The target is a DUF7693 domain-containing protein from Pseudomonas.

Target sequence: MTALLTARDVCQRLREAALGVLMFNRSETPADTGLVAVDIEGWRLLLDVEGGRLHHCEQCRCPDGREWHFNSRYGTDPVNLLSTWELAQIENLLKH

Starting nanobody (both chains numbered sequentially): EVQLVESGGGLVQAGGSLRLSCVASGITFEDSLFAWYRQPPGNERDWVATIVGSFKYYADSVKGRFTVSRDNAKNTLYLQMNSLEPEDTATYYCWDLGGQIWGQGTLVTVSS

All structures and binding outcomes here are computational predictions, and none has been measured.

## Mutant 1: L97E and Q100E

Making L97E and Q100E in CDR3 is predicted to be deleterious. In the parent, both residues rest against target L93, and Q100 donates a hydrogen bond to its backbone. The mutant cannot be placed reliably. Glutamate lacks that donor and is costly to bury beside a leucine, so either substitution could be responsible. The starting design remains the parent.

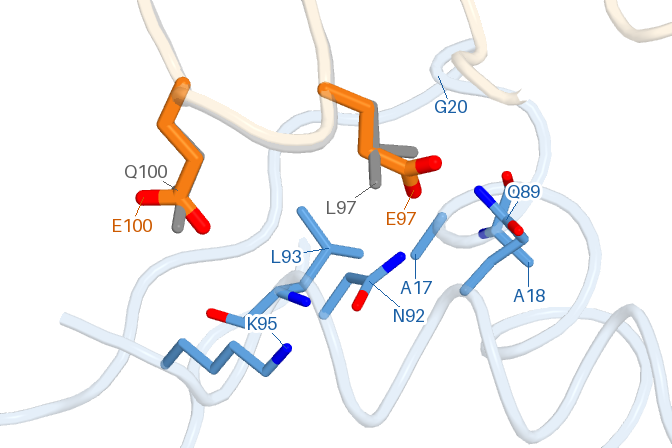
L97E and Q100E overlaid on the parent's pose near target N92 and L93, with old side chains gray, new ones orange and target residues blue. The close-ups each come from a single predicted structure, whose polar contacts are dashed; a bond that most other predictions lack is treated as absent in the text.

## Mutant 2: L97V and G99N

The CDR3 pair L97V and G99N is predicted to be beneficial. The shorter V97 trades target L93 for G20, while N99 grazes target H96, where glycine had no lasting contact. The gain comes despite Q100 losing its hydrogen bond and cannot be assigned to one substitution. Both are carried forward.

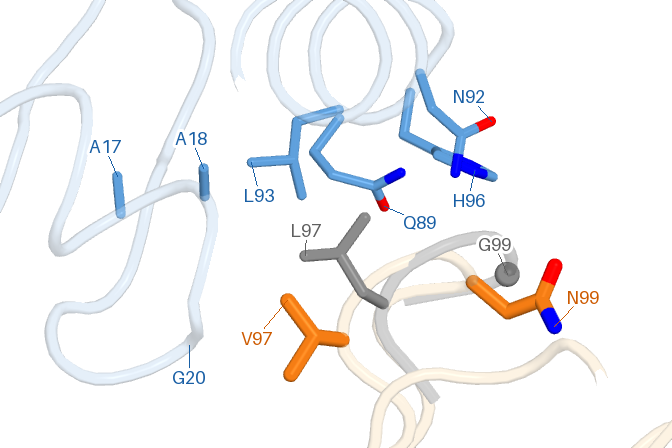
L97V and G99N with target G20, L93 and H96.

## Mutant 3: Y57S and G98L

Combining Y57S in CDR2 with G98L in CDR3 is predicted to be deleterious, and no dependable pose emerges. Serine removes the ring that lies against target L19. Leucine may restrict the loop at G98, whose backbone hydrogen-bonds to target H96 in the parent.

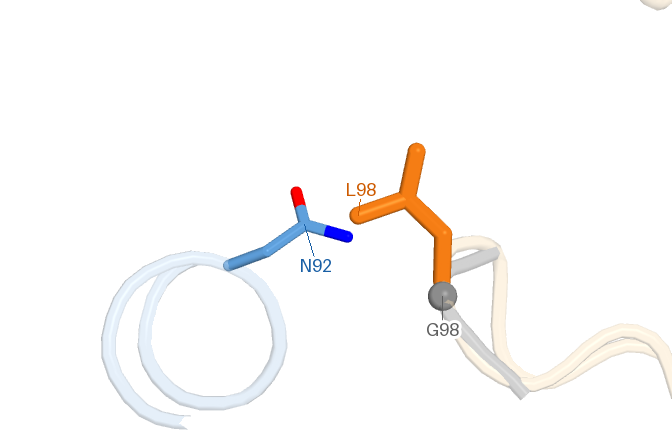
G98L overlaid on the parent's pose beside target N92.

## Mutant 4: L33Y and T50V

L33Y in CDR1 with T50V in CDR2 is predicted to be strongly deleterious, leaving the binding mode unresolved. The parent's L33 touches target L19 and W85, where tyrosine may be too large. Valine keeps the shape of T50 but lacks the hydroxyl that bonds to the target's L19 backbone.

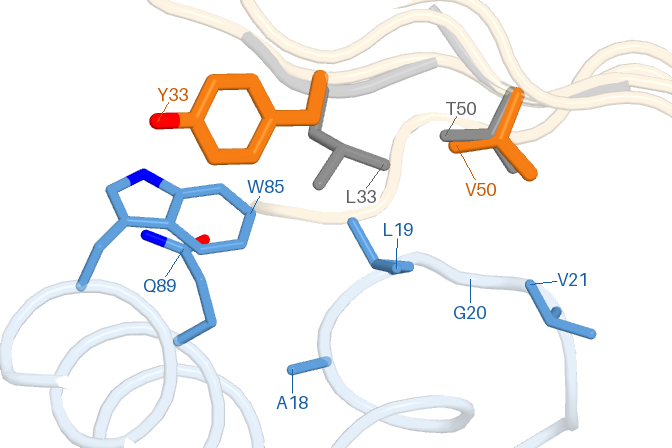
L33Y and T50V overlaid on the parent's pose near target L19 and W85.

## Mutant 5: A35P and T50I

A strongly deleterious effect is predicted for A35P and T50I, with no trustworthy pose. Isoleucine again removes the hydroxyl directed at target L19. A35, in CDR1, only brushes target G20, but proline there could distort the nanobody's backbone.

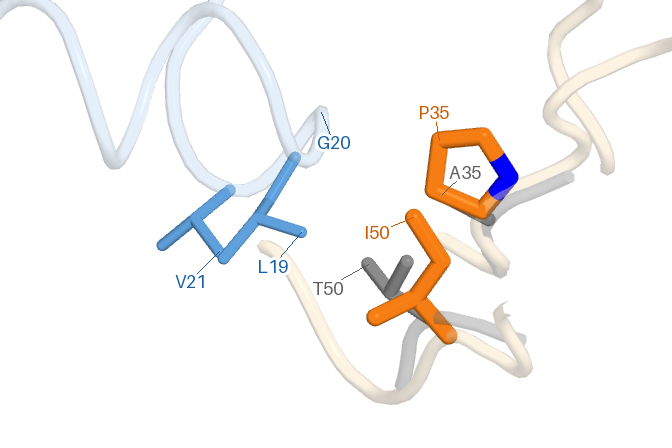
A35P and T50I overlaid on the parent's pose near target L19, G20 and V21.

## Mutant 6: L33T and V52F

Together, L33T and V52F are predicted to be neutral. T33 only skims target A18, L19, W85 and Q89, in place of leucine's firmer contact with L19 and W85. In CDR2, F52 lies against target W85 as valine did, and binder V97 gains contact with target L19. These changes may offset one another, and the parent is retained.

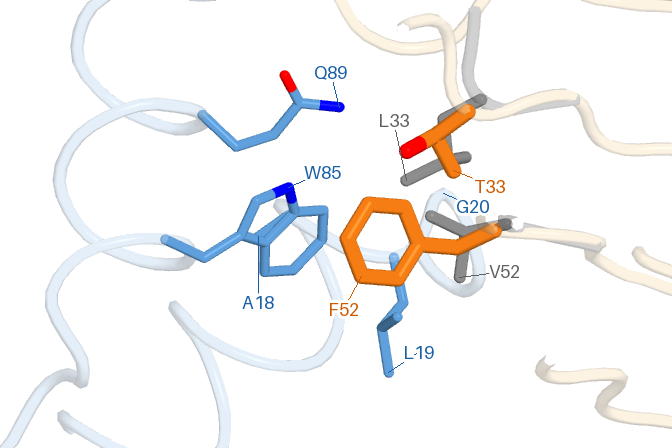
L33T and V52F with target L19, W85 and Q89.

## Mutant 7: T50I and V97M

The mutant carrying T50I and V97M is predicted to be strongly deleterious and has no reliable placement. Methionine puts a longer chain where valine meets target G20. However, T50I also appears in mutant 5 with a similar result, so the lost hydrogen bond may be explanation enough.

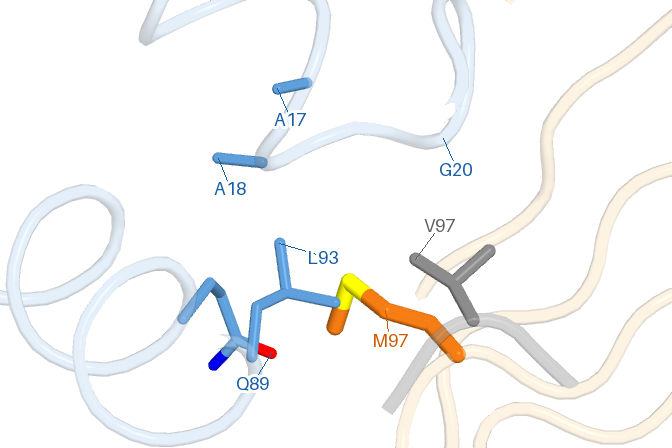
V97M overlaid on the parent's pose near target A18, G20 and L93.

## Mutant 8: V97S and N99L

For V97S and N99L, the prediction is neutral. S97 gives up valine's contact with target G20 but hydrogen-bonds through its backbone to target N92, and Q100 recovers its bond to target L93. L99 is as peripheral to target H96 as asparagine was. Polar contacts seem to compensate for lost packing, and neither substitution is kept.

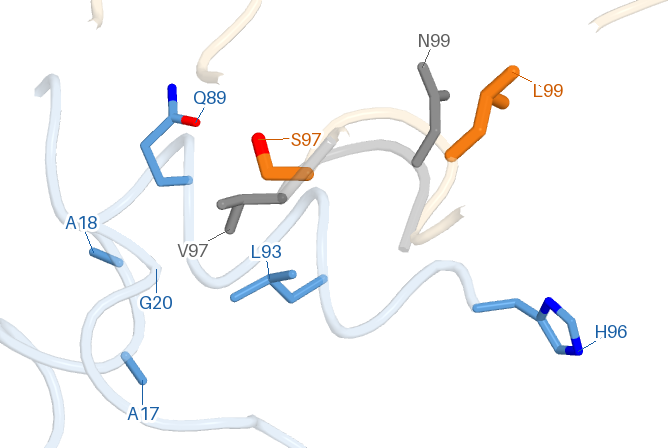
V97S and N99L with target G20, L93 and H96.

## Mutant 9: V97I and G98K

Introducing V97I and G98K is predicted to be strongly deleterious, and the pose becomes uncertain. Isoleucine adds little bulk beside target G20. Lysine is the greater change, placing a long, charged side chain on the glycine that bonds to target H96, though the effects are not separated.

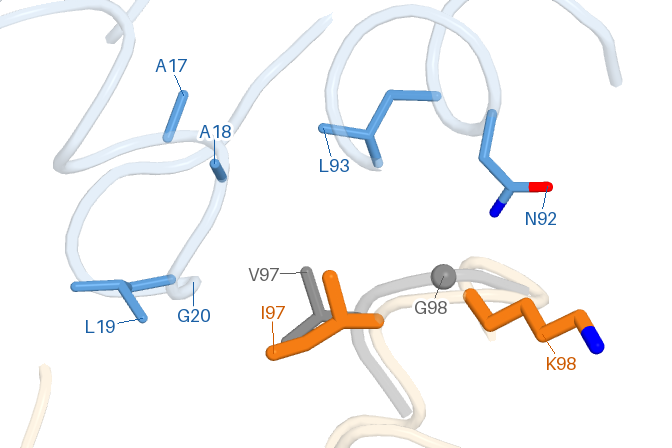
V97I and G98K with target G20, N92 and L93.

## Mutant 10: L33V and V52H

L33V with V52H is predicted to be strongly beneficial. V33 preserves contact with target L19 and W85, while H52 both lies against W85 and adds a hydrogen bond to it. Binder T50 and V97 now pack against target L19, and Q100 regains its bond to target L93, although G98 loses its bond to H96.

A smaller hydrophobic residue beside a polar ring may let the nanobody seat more closely. Both substitutions pass into the new parent.

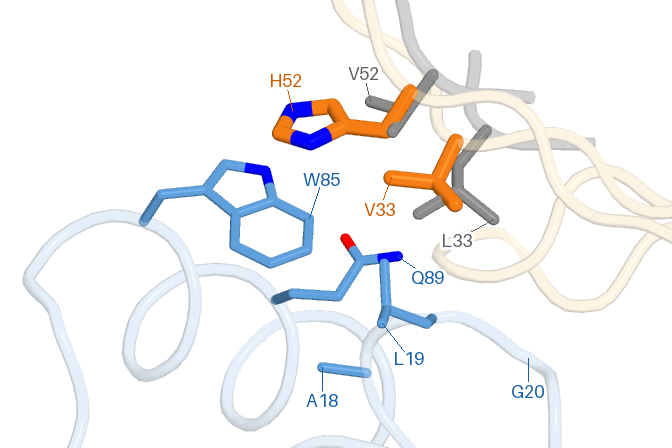
L33V and V52H with target L19, W85 and Q89.

## Mutant 11: V33A and T50A

Trimming two side chains with V33A and T50A is predicted to be strongly deleterious. No convincing complex results. Alanine probably covers target L19 and W85 less well than V33, and it cannot reproduce the hydroxyl bond from T50 to the L19 backbone.

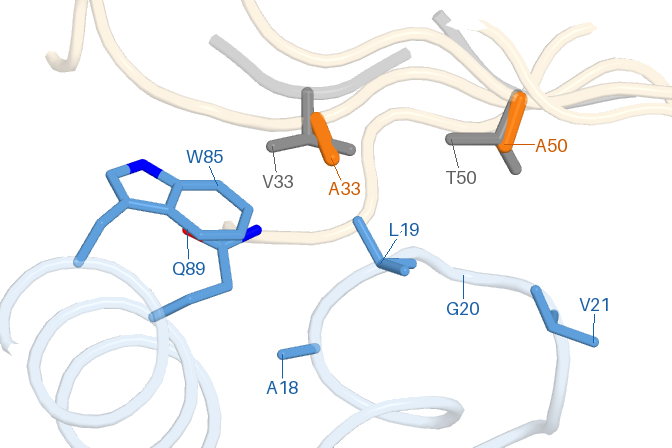
V33A and T50A with target L19, G20 and W85.

## Mutant 12: T50H and N99L

The prediction for T50H and N99L is strongly deleterious, without a settled pose. N99 is marginal to target H96, and N99L is tolerated in mutant 8, which points to T50H. Histidine can donate a hydrogen bond, but probably not with threonine's geometry at target L19.

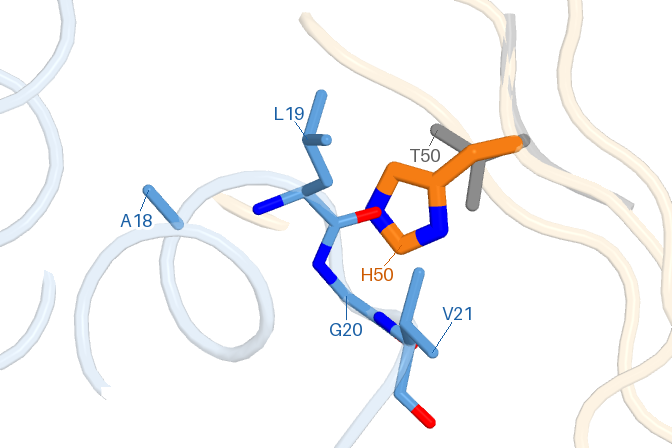
T50H overlaid on the parent's pose near target L19, G20 and V21.

## Mutant 13: V97D and G98P

In CDR3, V97D and G98P are predicted to be strongly deleterious, and the binder's position is undetermined. Aspartate brings a charge to where valine meets target L19 and G20. Proline stiffens the loop where G98 passes lightly over target Q89, N92 and L93. Either could disrupt the fit.

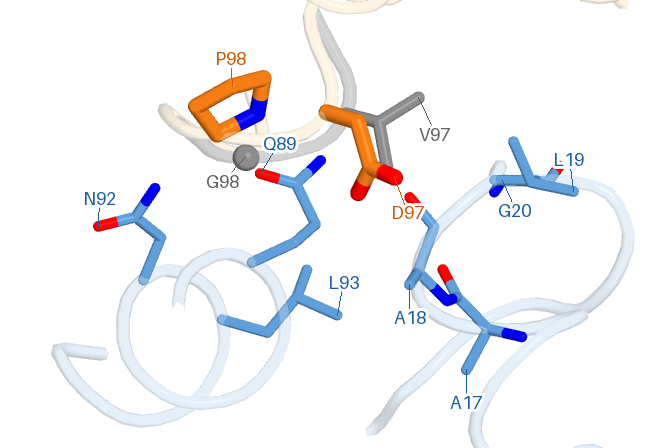
V97D and G98P overlaid on the parent's pose near target L19, G20 and N92.

## Mutant 14: H52Y and G98L

Pairing H52Y with G98L is predicted to be strongly deleterious. Y52 retains both packing and hydrogen bonding with target W85, and L98 gains contact with target N92. Yet binder W95 loses target G20 and M23, and the Q100 hydrogen bond moves from the target's L93 backbone to that of F24. This suggests that the added bulk displaces CDR3.

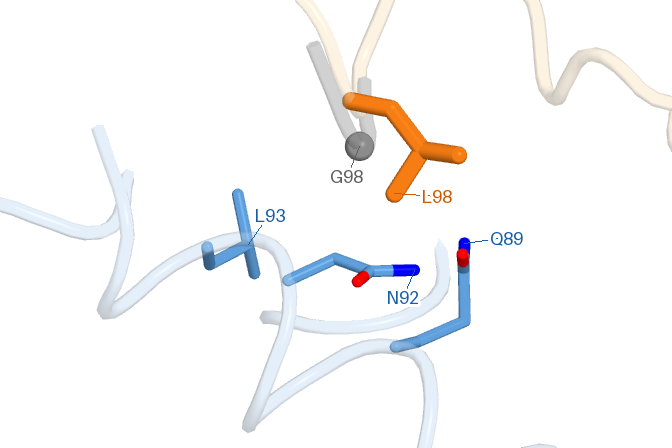
G98L with target Q89, N92 and L93.

## Mutant 15: V33P and G98A

V33P and G98A are predicted to be deleterious. P33 keeps target W85 but loses L19, which binder H52 now reaches. The A98 backbone bonds to target N92 and H96, while binder W95 loses target G20 and Q100 loses its bond to L93. The new bonds apparently do not make up for these losses.

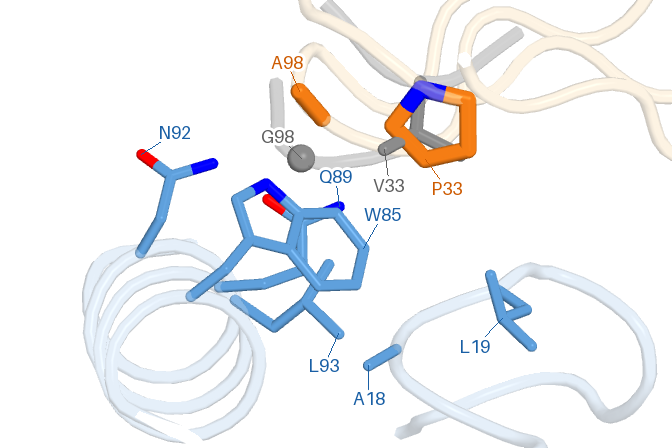
V33P and G98A with target L19, W85 and N92.

## Mutant 16: T50F and Q100Y

With T50F and Q100Y, the predicted effect is strongly deleterious and no pose is well supported. Bulky rings replace the side chains that bond to the target backbone at L19 and L93. Mutant 2 shows that the Q100 bond can be spared, making position 50 the likelier cause.

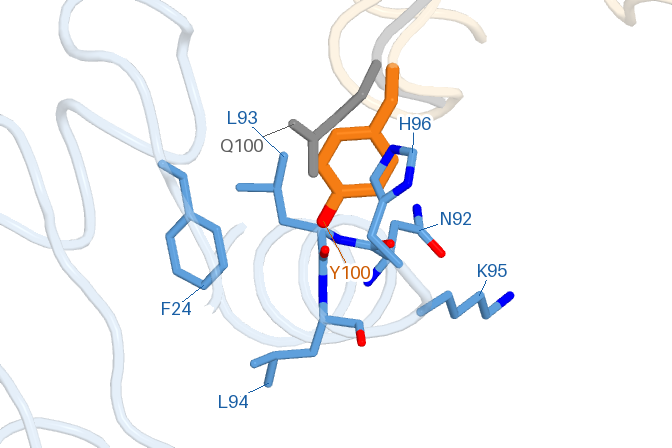
Q100Y overlaid on the parent's pose near target F24, L93 and H96.

## Mutant 17: V33F and T50P

The V33F and T50P mutant is predicted to be strongly deleterious and cannot be positioned with confidence. Phenylalanine may crowd target L19 and W85, where valine fits. Proline removes the T50 hydroxyl and could also disturb the start of CDR2.

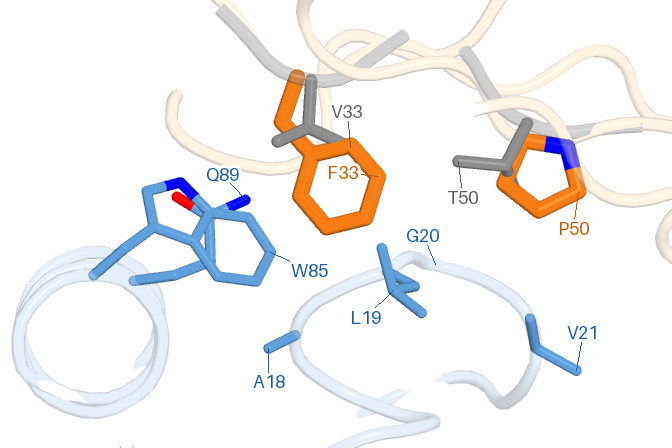
V33F and T50P with target L19, G20 and W85.

## Mutant 18: G53E and F55D

In CDR2, G53E and F55D are predicted to be beneficial. Neither position has a persistent target contact before or after, so the contacts do not explain the gain. Added negative charge or an altered loop conformation might contribute. This mutant becomes the parent.

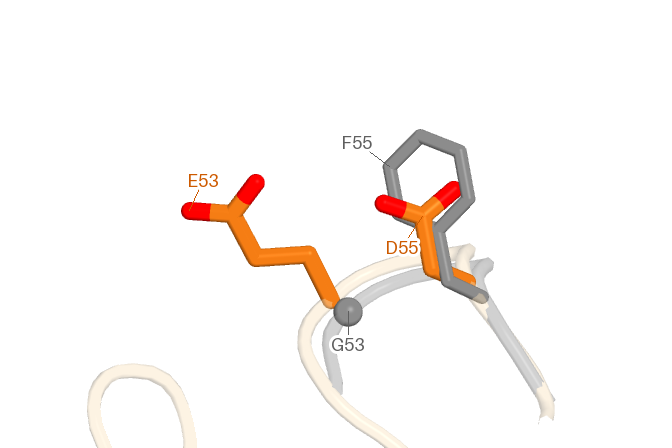
G53E and F55D, with no target residue close enough to be drawn.

## Mutant 19: T50V and Y57I

T50V together with Y57I is predicted to be strongly deleterious, with no credible pose. Both parental residues lie against target L19. The replacements are hydrophobic, but they remove threonine's hydrogen bond and tyrosine's broad ring. The parent is unchanged.

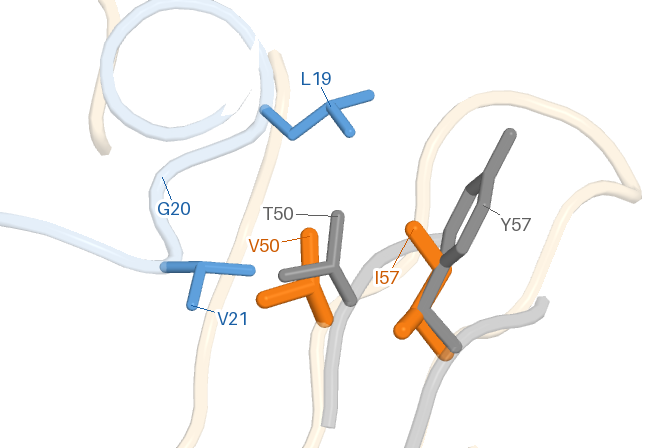
T50V and Y57I with target L19, G20 and V21.

## What the predictions favor

Mutant 18 is the best design overall and is predicted to bind far better than the start. It carries L33V, V52H, G53E, F55D, L97V and G99N, and its interface is modelled with confidence.

Final sequence: EVQLVESGGGLVQAGGSLRLSCVASGITFEDSVFAWYRQPPGNERDWVATIHESDKYYADSVKGRFTVSRDNAKNTLYLQMNSLEPEDTATYYCWDVGNQIWGQGTLVTVSS

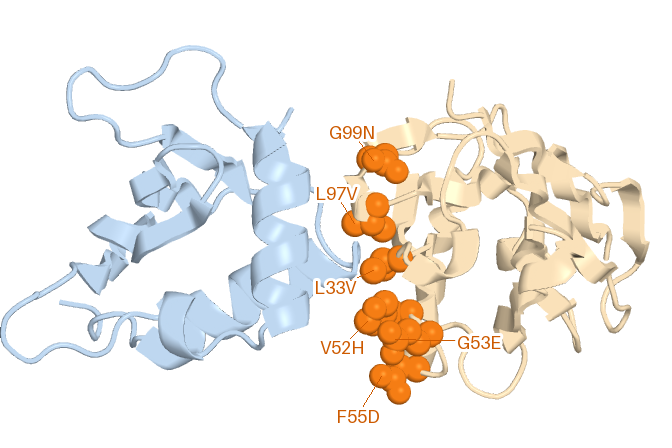
The final complex, with the target pale blue, the binder pale orange and side chains that differ from the start as orange spheres.

The predictions favor enclosing target L19 with binder V33, T50, Y57 and V97 while hydrogen-bonding to the nearby target backbone. T50 bonds to L19, and framework Y37 bonds to G20 and V21. Threonine is the clearest preference: every mutant that replaces T50 is strongly deleterious in the predictions, although each also carries another substitution.

Aromatic side chains cover the adjoining target loop, with binder W47 against V21, W95 against G20 and M23, and Y37 and W102 against M23. None of these four is varied, so their importance is inferred from contacts alone. At target W85, the favored combination is a compact hydrophobic residue at binder position 33 and histidine at 52, which both packs and hydrogen-bonds.

Toward the target's C-terminus, the predictions favor a small, uncharged residue at binder position 97, glycine at 98 and glutamine at 100 to meet target L93. Position 99 appears more permissive, and the acidic pair at 53 and 55 is favored without direct contact. The changes to avoid are replacing T50, adding any side chain at 98, placing an acid at 97 or an aromatic ring at 33, and removing the ring at 57. All these judgments rest on paired substitutions, and extra local contacts do not ensure a predicted gain when others are lost.